A binder for this site on a bacterial nucleotidyltransferase family protein had to solve a mixed chemical problem. Much of the surface was loop, with acidic side chains interspersed among prolines and other nonpolar residues, and with backbone groups available for hydrogen bonding. Covering the greasy parts meant also accommodating the polar groups beside them.

Target sequence: MNLVTAVQALVDAGVDFVIIGGWSAILHGSSFNTNDLDLCFSRRTENLRRLARALAAFHPRLRDLPEDVPFVWDEVTLRNGTIFTLSTDCGAIDLLAEVSGLGGFEEVKASSILVRAFDRDVWTLDLPNLIRAKRAAGREKDLRVLPELEGLLEAEQEE

Starting binder, an 86-residue miniprotein: MEFKLSKPPSELSIREQAKEFIKFLDELVEKEYGDILEKLPEEERKKYRKYMAKDLEEEIKDIGDKYLGNLGRILANNFIRYLRSQ

The two are predicted to dock like this:
Amino acid sequence: MNLVTAVQALVDAGVDFVIIGGWSAILHGSSFNTNDLDLCFSRRTENLRRLARALAAFHPRLRDLPEDVPFVWDEVTLRNGTIFTLSTDCGAIDLLAEVSGLGGFEEVKASSILVRAFDRDVWTLDLPNLIRAKRAAGREKDLRVLPELEGLLEAEQEE
Amino acid sequence: MEFKLSKPPSELSIREQAKEFIKFLDELVEKEYGDILEKLPEEERKKYRKYMAKDLEEEIKDIGDKYLGNLGRILANNFIRYLRSQ
């Protein structure tokens, strides 16, 4: 199974989420390559239930937990954290309730666009706010992609 | 009993921090309730473990949040649920 399968499952379950990070850059035409799927998710109770159910079949675990430490995947676990760096049968998925430079899910969703990808309609950050988020995150890998993204933005504005 | 990482956080991986916190929680339970659990008949231990989990929940969550933030909140909640299920 792959990360496209996970995105499709989330959409089909009606989960409220926004694709962010490297996959958002790819959706805007970046040549950036990444193995991790980064998502911003709503913390509304109904959404946490849908999110927990949608990913349950992929056996999510926190990547950084020792294997002998028990981990319970459900809505309650999701309510008790704001960042989940998961290993799943589909690959690595990072779930964030908030995005540096942008805020919580409502702010992120207001800064996003609907695009057709993976045989589904999916939300992703618009290009200006993707740039803002990467600048705010400030990691070397985030800063390294900024010139390309800024160039893509300039190309859009010229036409 | 207080929680203290063996090294500054910048010198420990997330995995190492998790291990140290879980070790602390195990030691806390053993210190506070180990003798009592050993003395109880098996049918009473189930009820007492649920009481014990309830008694420790706020403290363990507060310690987790204070010293490890997001990771601590997740680990604390997970540990409490583990105690309740035994």

All structures and outcomes here came from computational prediction, not measurement, and real binding may differ.

At the start, the binder's helix 1 lay along the target's Asp64, Pro66 and Val69. Helix 3 covered the neighboring surface, with Ile74 against the target's Leu62, Gly81 and Phe84, and with Asn70, Asn78 and Arg81 supplying hydrogen bonds. Each design was built on the running best, initially this starting binder.

## Design 1: positions 15 and 70

After R15E/N70Q, the binder was predicted to bind far more loosely. Its Arg15 had rested on the target's Pro66, and its Asn70 had hydrogen-bonded to Thr82 and the Ile83 backbone. The variant had no reliable placement, so the effects of reversing a charge and lengthening an amide could not be separated.

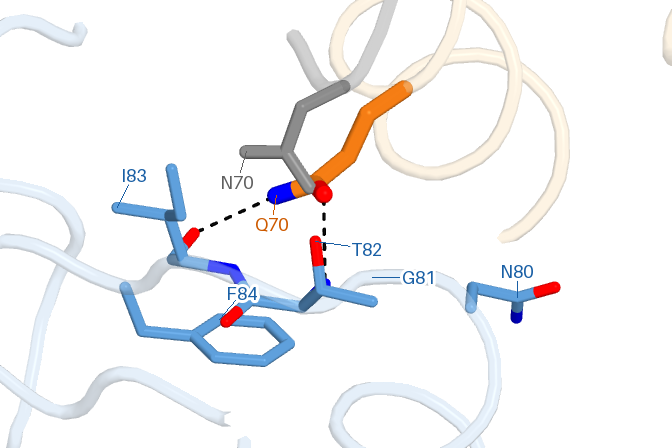
N70Q near the target's Thr82 and Ile83, with the old side chain gray, the new one orange and target residues blue. In every panel, a dashed line is a polar contact in that particular model; some don't hold up in repeat predictions, and the text doesn't count them.

## Design 2: positions 70, 73 and 77

The N70D/R73G/N77E variant was predicted to bind far more weakly than the running best. Binder residues 70, 73 and 77 had faced the target's Asn80 to Ile83 stretch, but now the complex could not be modeled with confidence. Added negative charge or a helix-destabilizing glycine might have been responsible.

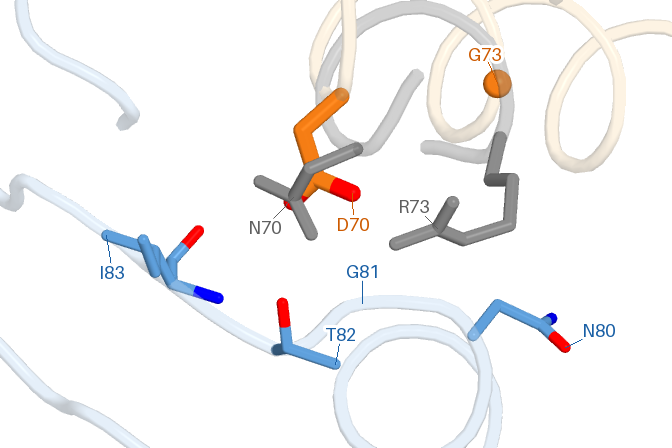
N70D and R73G beside the target's Asn80, Gly81, Thr82 and Ile83.

## Design 3: positions 14 and 78

The modeled complex suggested that I14L/N78Q tightened binding, and it became the running best. Leu14 sat against the target's Asp64, as isoleucine had. Gln78 gave up asparagine's hydrogen bond to the target's Pro70 backbone, kept the one to Val72, added one to Thr77 and packed against Phe71 and Val72. The longer reach plausibly helped, although neither substitution was tested alone.

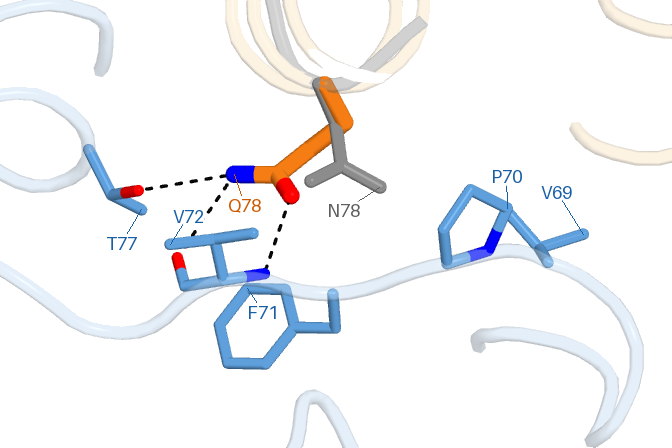
N78Q among the target's Pro70, Phe71, Val72 and Thr77.

## Design 4: position 73

With R73L applied, binding was expected to weaken. The binder's Arg73 had only grazed the target's Asn80 and Thr82, and leucine grazed just Asn80. Elsewhere, the binder's Lys19 left Pro66. These small changes did not clearly explain the loss.

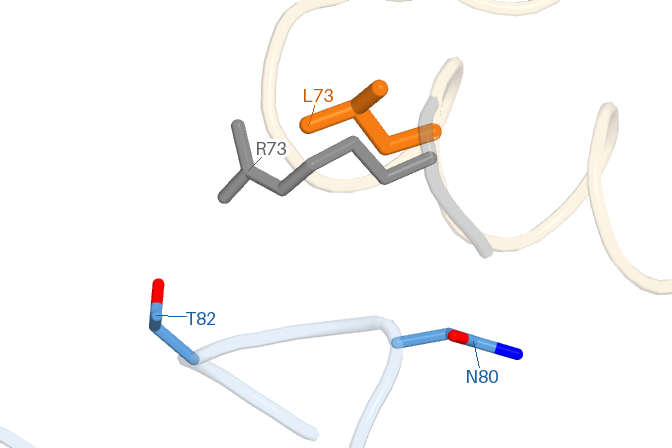
R73L near the target's Asn80 and Thr82.

## Design 5: position 15

For R15D, predicted affinity decreased relative to the running best. There, the binder's Arg15 had hydrogen-bonded to the backbone of the target's Arg63 and Leu65 while lying against Asp64 and Pro66. Aspartate merely brushed the loop. Short and negative, it could not donate to backbone carbonyls and was probably unwelcome near the target's acids.

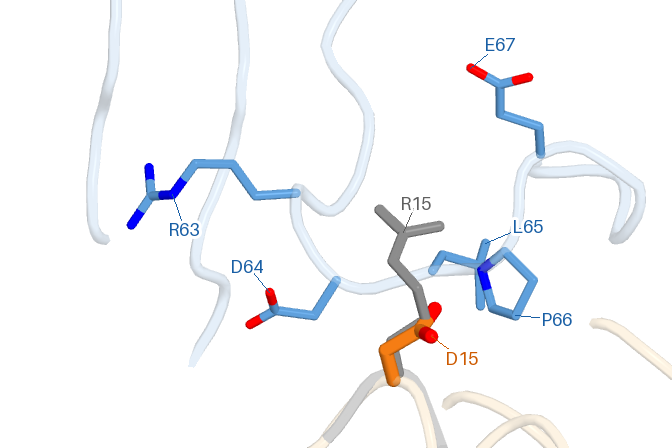
R15D beside the target's loop from Arg63 to Glu67.

## Design 6: position 14

After L14N, the binder was predicted to bind tighter, and this became the running best. Both side chains touched the target's Asp64, and the binder's Lys19 lost contact with Pro66, so the contacts offered no clear cause. A polar amide may simply have been a better neighbor for a carboxylate than a hydrocarbon was.

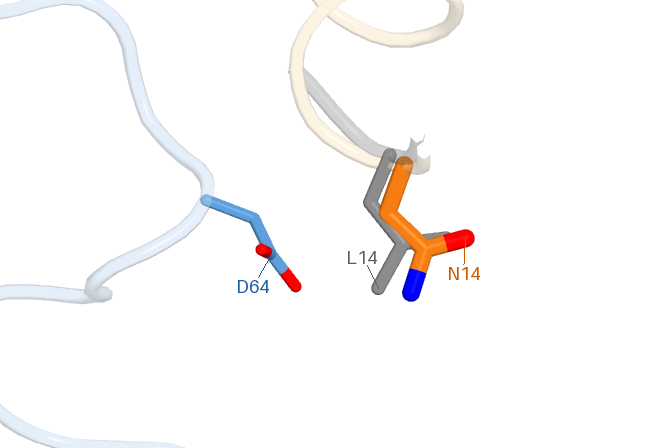
L14N next to the target's Asp64.

## Design 7: positions 15, 78 and 81

Against the running best, R15M/Q78V/R81H was predicted to bind far more weakly, and no dependable complex emerged. The binder's Arg15 had by now formed a salt bridge with the target's Glu67, its Arg81 had paired with Asp74, and its Gln78 had hydrogen-bonded to Val72 and Thr77. Methionine, valine and histidine were poorly equipped to replace those interactions, though their separate costs were unknown.

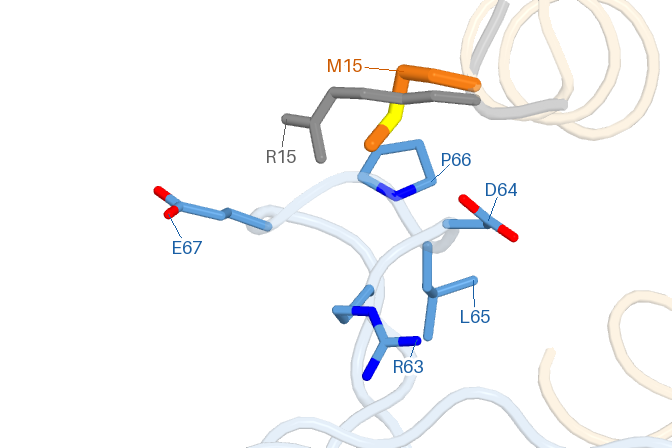
R15M alongside the target's Asp64, Leu65, Pro66 and Glu67.

## Design 8: positions 74 and 82

The model suggested that I74Y/Y82M greatly loosened binding. Where the binder's Ile74 had met the target's Gly81 and Phe84, tyrosine reached Leu62, Leu65, Phe71, Thr77 and the Val72 backbone. Met82 lost tyrosine's hold on the target's Pro70, and the binder's Asn70 lost its hydrogen bonds to Thr82 and Ile83. The bulky ring may have displaced helix 3, trading established contacts for new ones.

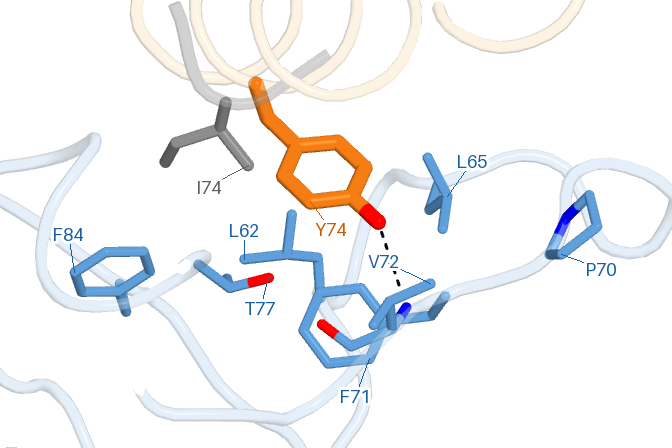
I74Y amid the target's Leu62, Leu65, Phe71, Val72, Thr77 and Phe84.

## Design 9: positions 15 and 77

When R15E/N77E was applied, the predicted interaction weakened. Glu15 rested on the target's Pro66 but lacked arginine's bonds to Glu67 and the Leu65 backbone. Glu77 kept asparagine's contact with the target's Asn80 and added Val76. The loss of Arg15 seemed the likelier cause, given the R15D result.

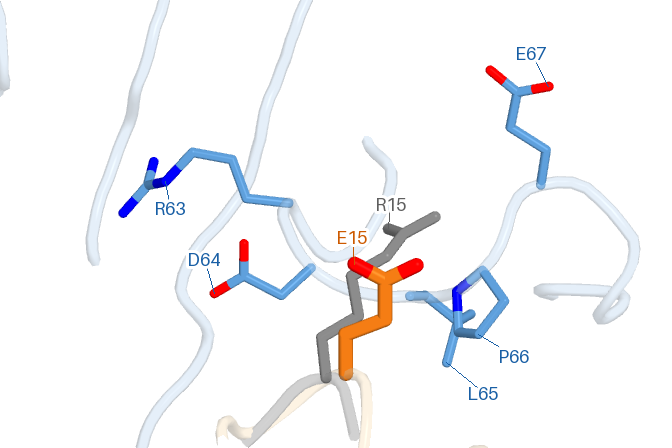
R15E facing the target's loop from Arg63 to Glu67.

## Design 10: positions 70, 78 and 81

Variant N70R/Q78H/R81F had far lower computed affinity than the running best and no convincing bound arrangement. It replaced the helix 3 side chains that had hydrogen-bonded to the target's Val72, Thr77, Thr82 and Ile83. Phenylalanine also could not pair with the target's Asp74, but no substitution could be blamed individually.

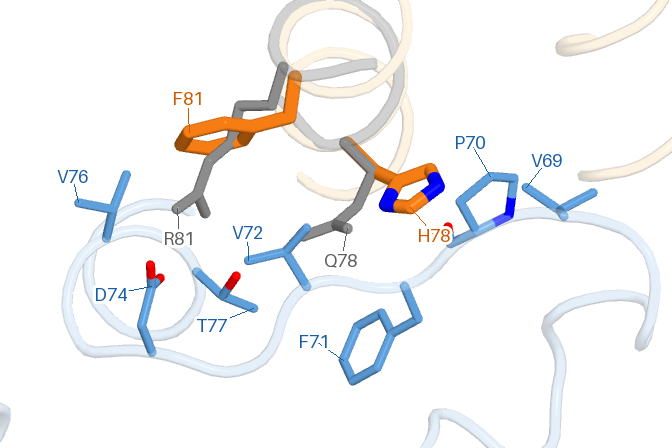
Q78H and R81F near the target's Phe71, Val72, Asp74 and Thr77, with the variant laid onto the earlier design's pose.

## Design 11: position 31

After K31E, the binder was expected to bind about as before, and the substitution was not kept. Neither lysine nor glutamate at this helix 1 position made lasting contact with the target, which probably explained the tolerance. The binder's Arg15 stopped packing against Asp64 at no evident cost.

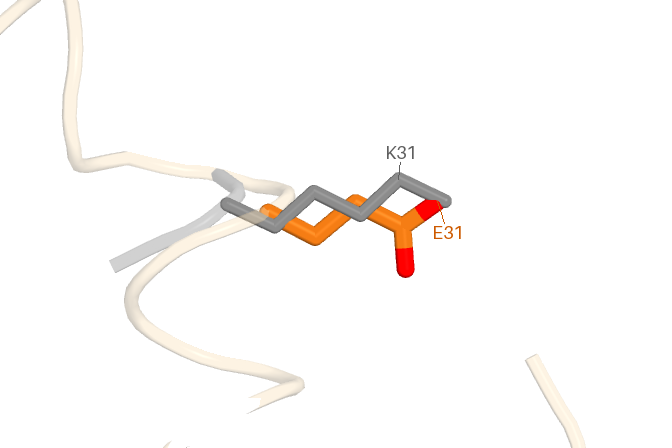
K31E, with no target residue close enough to be drawn.

## Design 12: positions 14 and 81

The N14S/R81Q variant was expected to bind far more weakly than the running best. Ser14 still touched the target's Asp64. Gln81 kept contact with the target's Val72 but lost Val76, the Thr77 hydrogen bond and the Asp74 salt bridge. Those losses probably outweighed new contacts elsewhere, although serine may also have contributed.

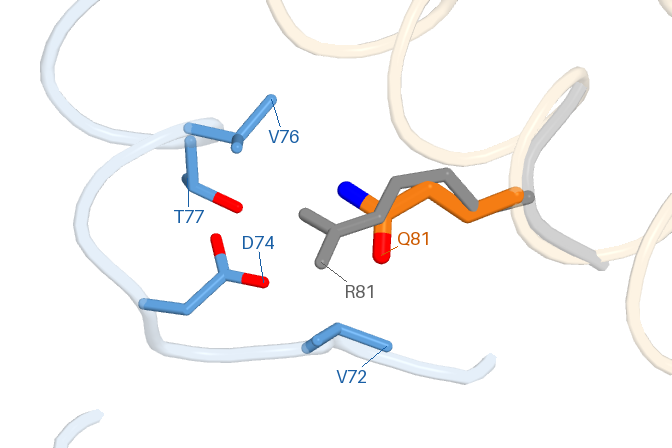
R81Q beside the target's Val72, Asp74, Val76 and Thr77.

## Design 13: positions 15, 70 and 77

Modeling suggested that R15E/N70Q/N77G loosened binding greatly. Glu15 touched the target's Asp64 and Pro66 without arginine's polar bonds. Gln70 held the target's Thr82 but lost Ile83, and Gly77 scarcely reached Asn80. The binder's Gln78 also lost its bond to Thr77, hinting at a shifted helix 3, which a new salt bridge from its Lys19 to Asp68 did not offset.

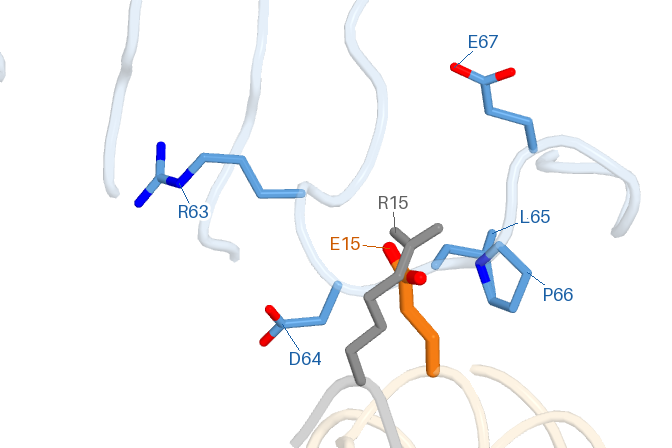
R15E near the target's Asp64, Leu65, Pro66 and Glu67.

## Design 14: positions 18, 75 and 78

With A18Q/L75F/Q78N, binding was expected to weaken sharply, and the binder's placement was uncertain. Its Ala18 had lightly touched the target's Asp64 and Pro66, and its Leu75 had skimmed Leu65. Enlarging both may have crowded that loop, while position 78 reverted to the shorter amide that had not bonded to Thr77.

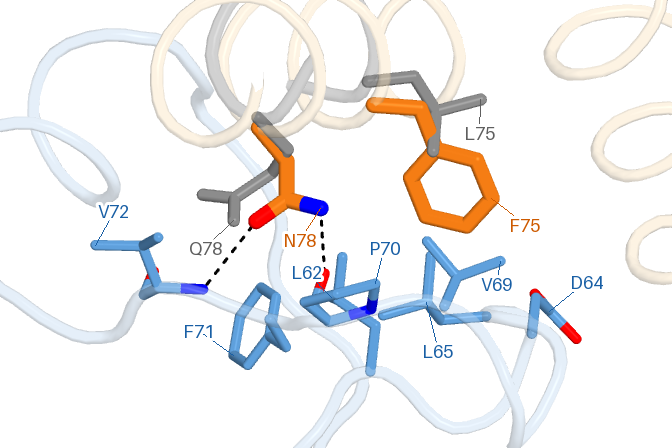
Q78N and L75F near the target's Leu65, Pro70, Phe71 and Val72.

## Design 15: positions 77 and 81

For N77M/R81N, predicted affinity fell far below the running best, with no trustworthy complex to inspect. The binder's Asn77 had lain against the target's Asn80. At position 81, a short, neutral asparagine could not replace arginine's salt bridge to Asp74, a plausible but unisolated cause.

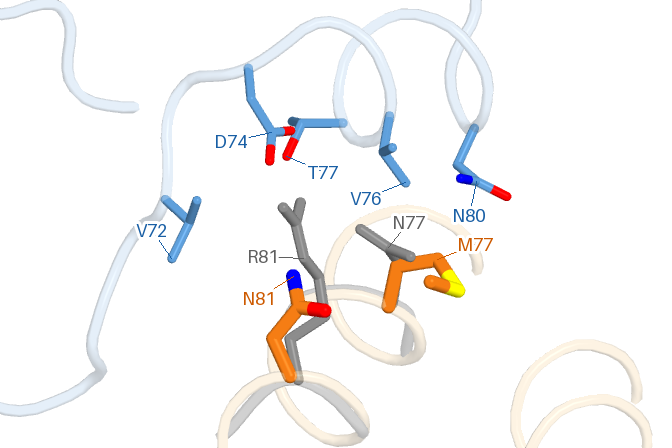
R81N and N77M near the target's Asp74, Val76, Thr77 and Asn80.

## Design 16: positions 14 and 84

After N14I/R84K, the binder was predicted to bind more loosely. Ile14 touched the target's Asp64 as asparagine had, while binder position 84 had no lasting target contact with either residue. The result fitted a preference for asparagine over hydrocarbon beside Asp64, though the contacts did not establish it.

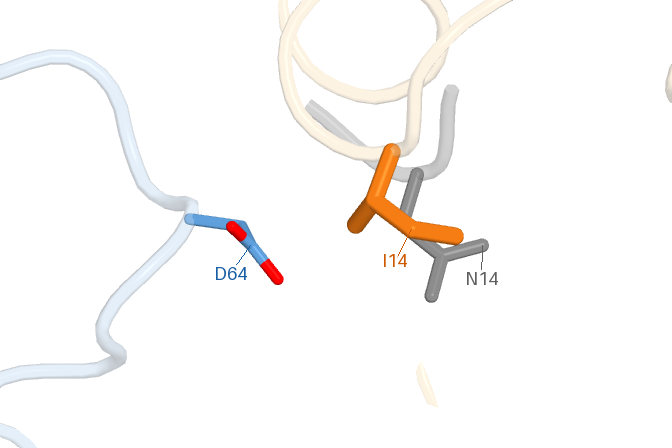
N14I against the target's Asp64.

## Design 17: positions 15 and 75

Compared with the running best, R15E/L75Y was predicted to bind more weakly. Tyr75 packed more fully against the target's Leu65 than leucine had, but Glu15 only brushed Asp64 and lost the bonds to Leu65 and Glu67. Any benefit from the ring apparently failed to cover the loss of arginine.

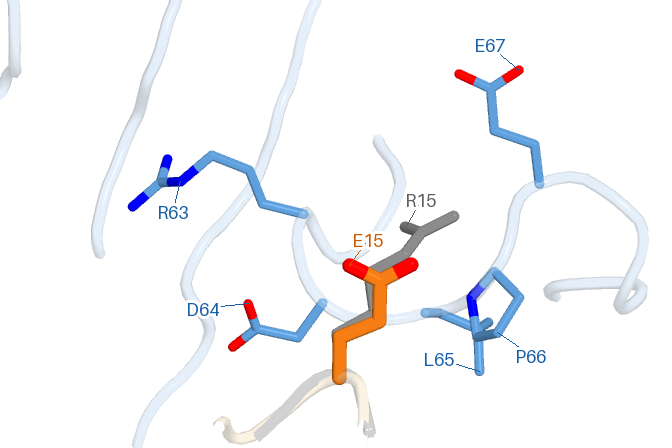
R15E by the target's Asp64, Leu65 and Glu67.

## Design 18: positions 2, 26 and 70

The modeled complex suggested that E2K/D26K/N70D tightened binding, making it the running best. Binder position 2 stayed out of contact. Lys26 formed a salt bridge with the target's Asp68, where aspartate had made no steady contact. Asp70 preserved the hydrogen bonds to the target's Thr82 and Ile83 and packed against Gly81 and Thr82, while the binder's Ile22 gained Pro66 and Val69.

The salt bridge was an attractive explanation, but nothing isolated it. N70D had also appeared in design 2, so its value could not be judged apart from the accompanying substitutions.

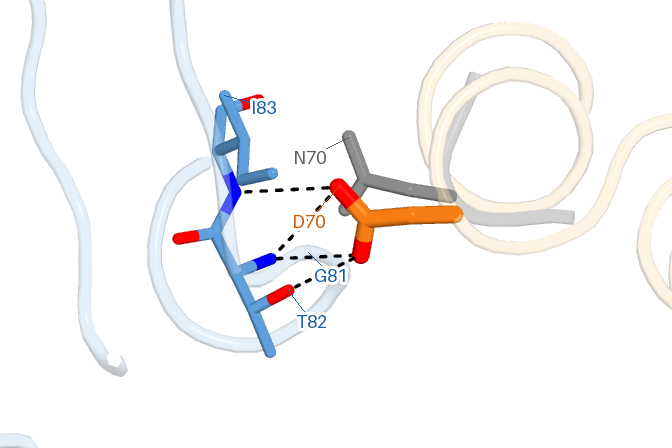
N70D beside the target's Gly81, Thr82 and Ile83.

## What the predictions favored

The best design overall was design 18, which carried E2K/I14N/D26K/N70D/N78Q. It had a confidently modeled interface and was predicted to bind far better than the starting binder.

Final sequence: MKFKLSKPPSELSNREQAKEFIKFLKELVEKEYGDILEKLPEEERKKYRKYMAKDLEEEIKDIGDKYLGDLGRILANQFIRYLRSQ

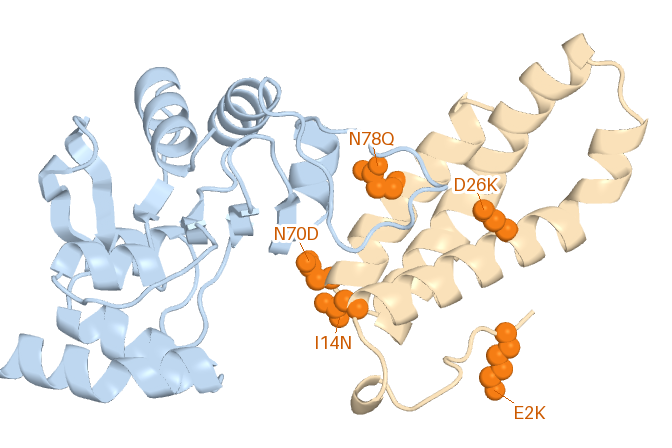
The whole final complex, with the target pale blue, the binder pale orange and side chains that differ from the start as orange spheres.

On binder helix 1, the predictions favored long, positive side chains facing the target's acidic loop: Arg15 at Glu67 and the nearby backbone and, less certainly, Lys26 at Asp68. Asparagine was preferred to leucine at position 14, beside Asp64, while Ala18, Lys19 and Ile22 covered Pro66.

On helix 3, they favored Arg81 against the target's Asp74 and Thr77, Gln78 reaching Thr77 and the Val72 backbone, and a short hydrogen-bonding residue, aspartate or asparagine, at position 70 against Thr82 and Ile83. The binder's Ile74, Leu75 and Tyr82 supplied nonpolar packing on Phe84, Leu65 and Pro70, respectively.

The clearest things to avoid were an acid at binder position 15 and leucine in place of Arg73. Designs that replaced Arg81, lengthened residue 70, put glycine in helix 3 or added aromatic bulk at 74 or 75 also had weaker predicted binding, although each carried other substitutions too.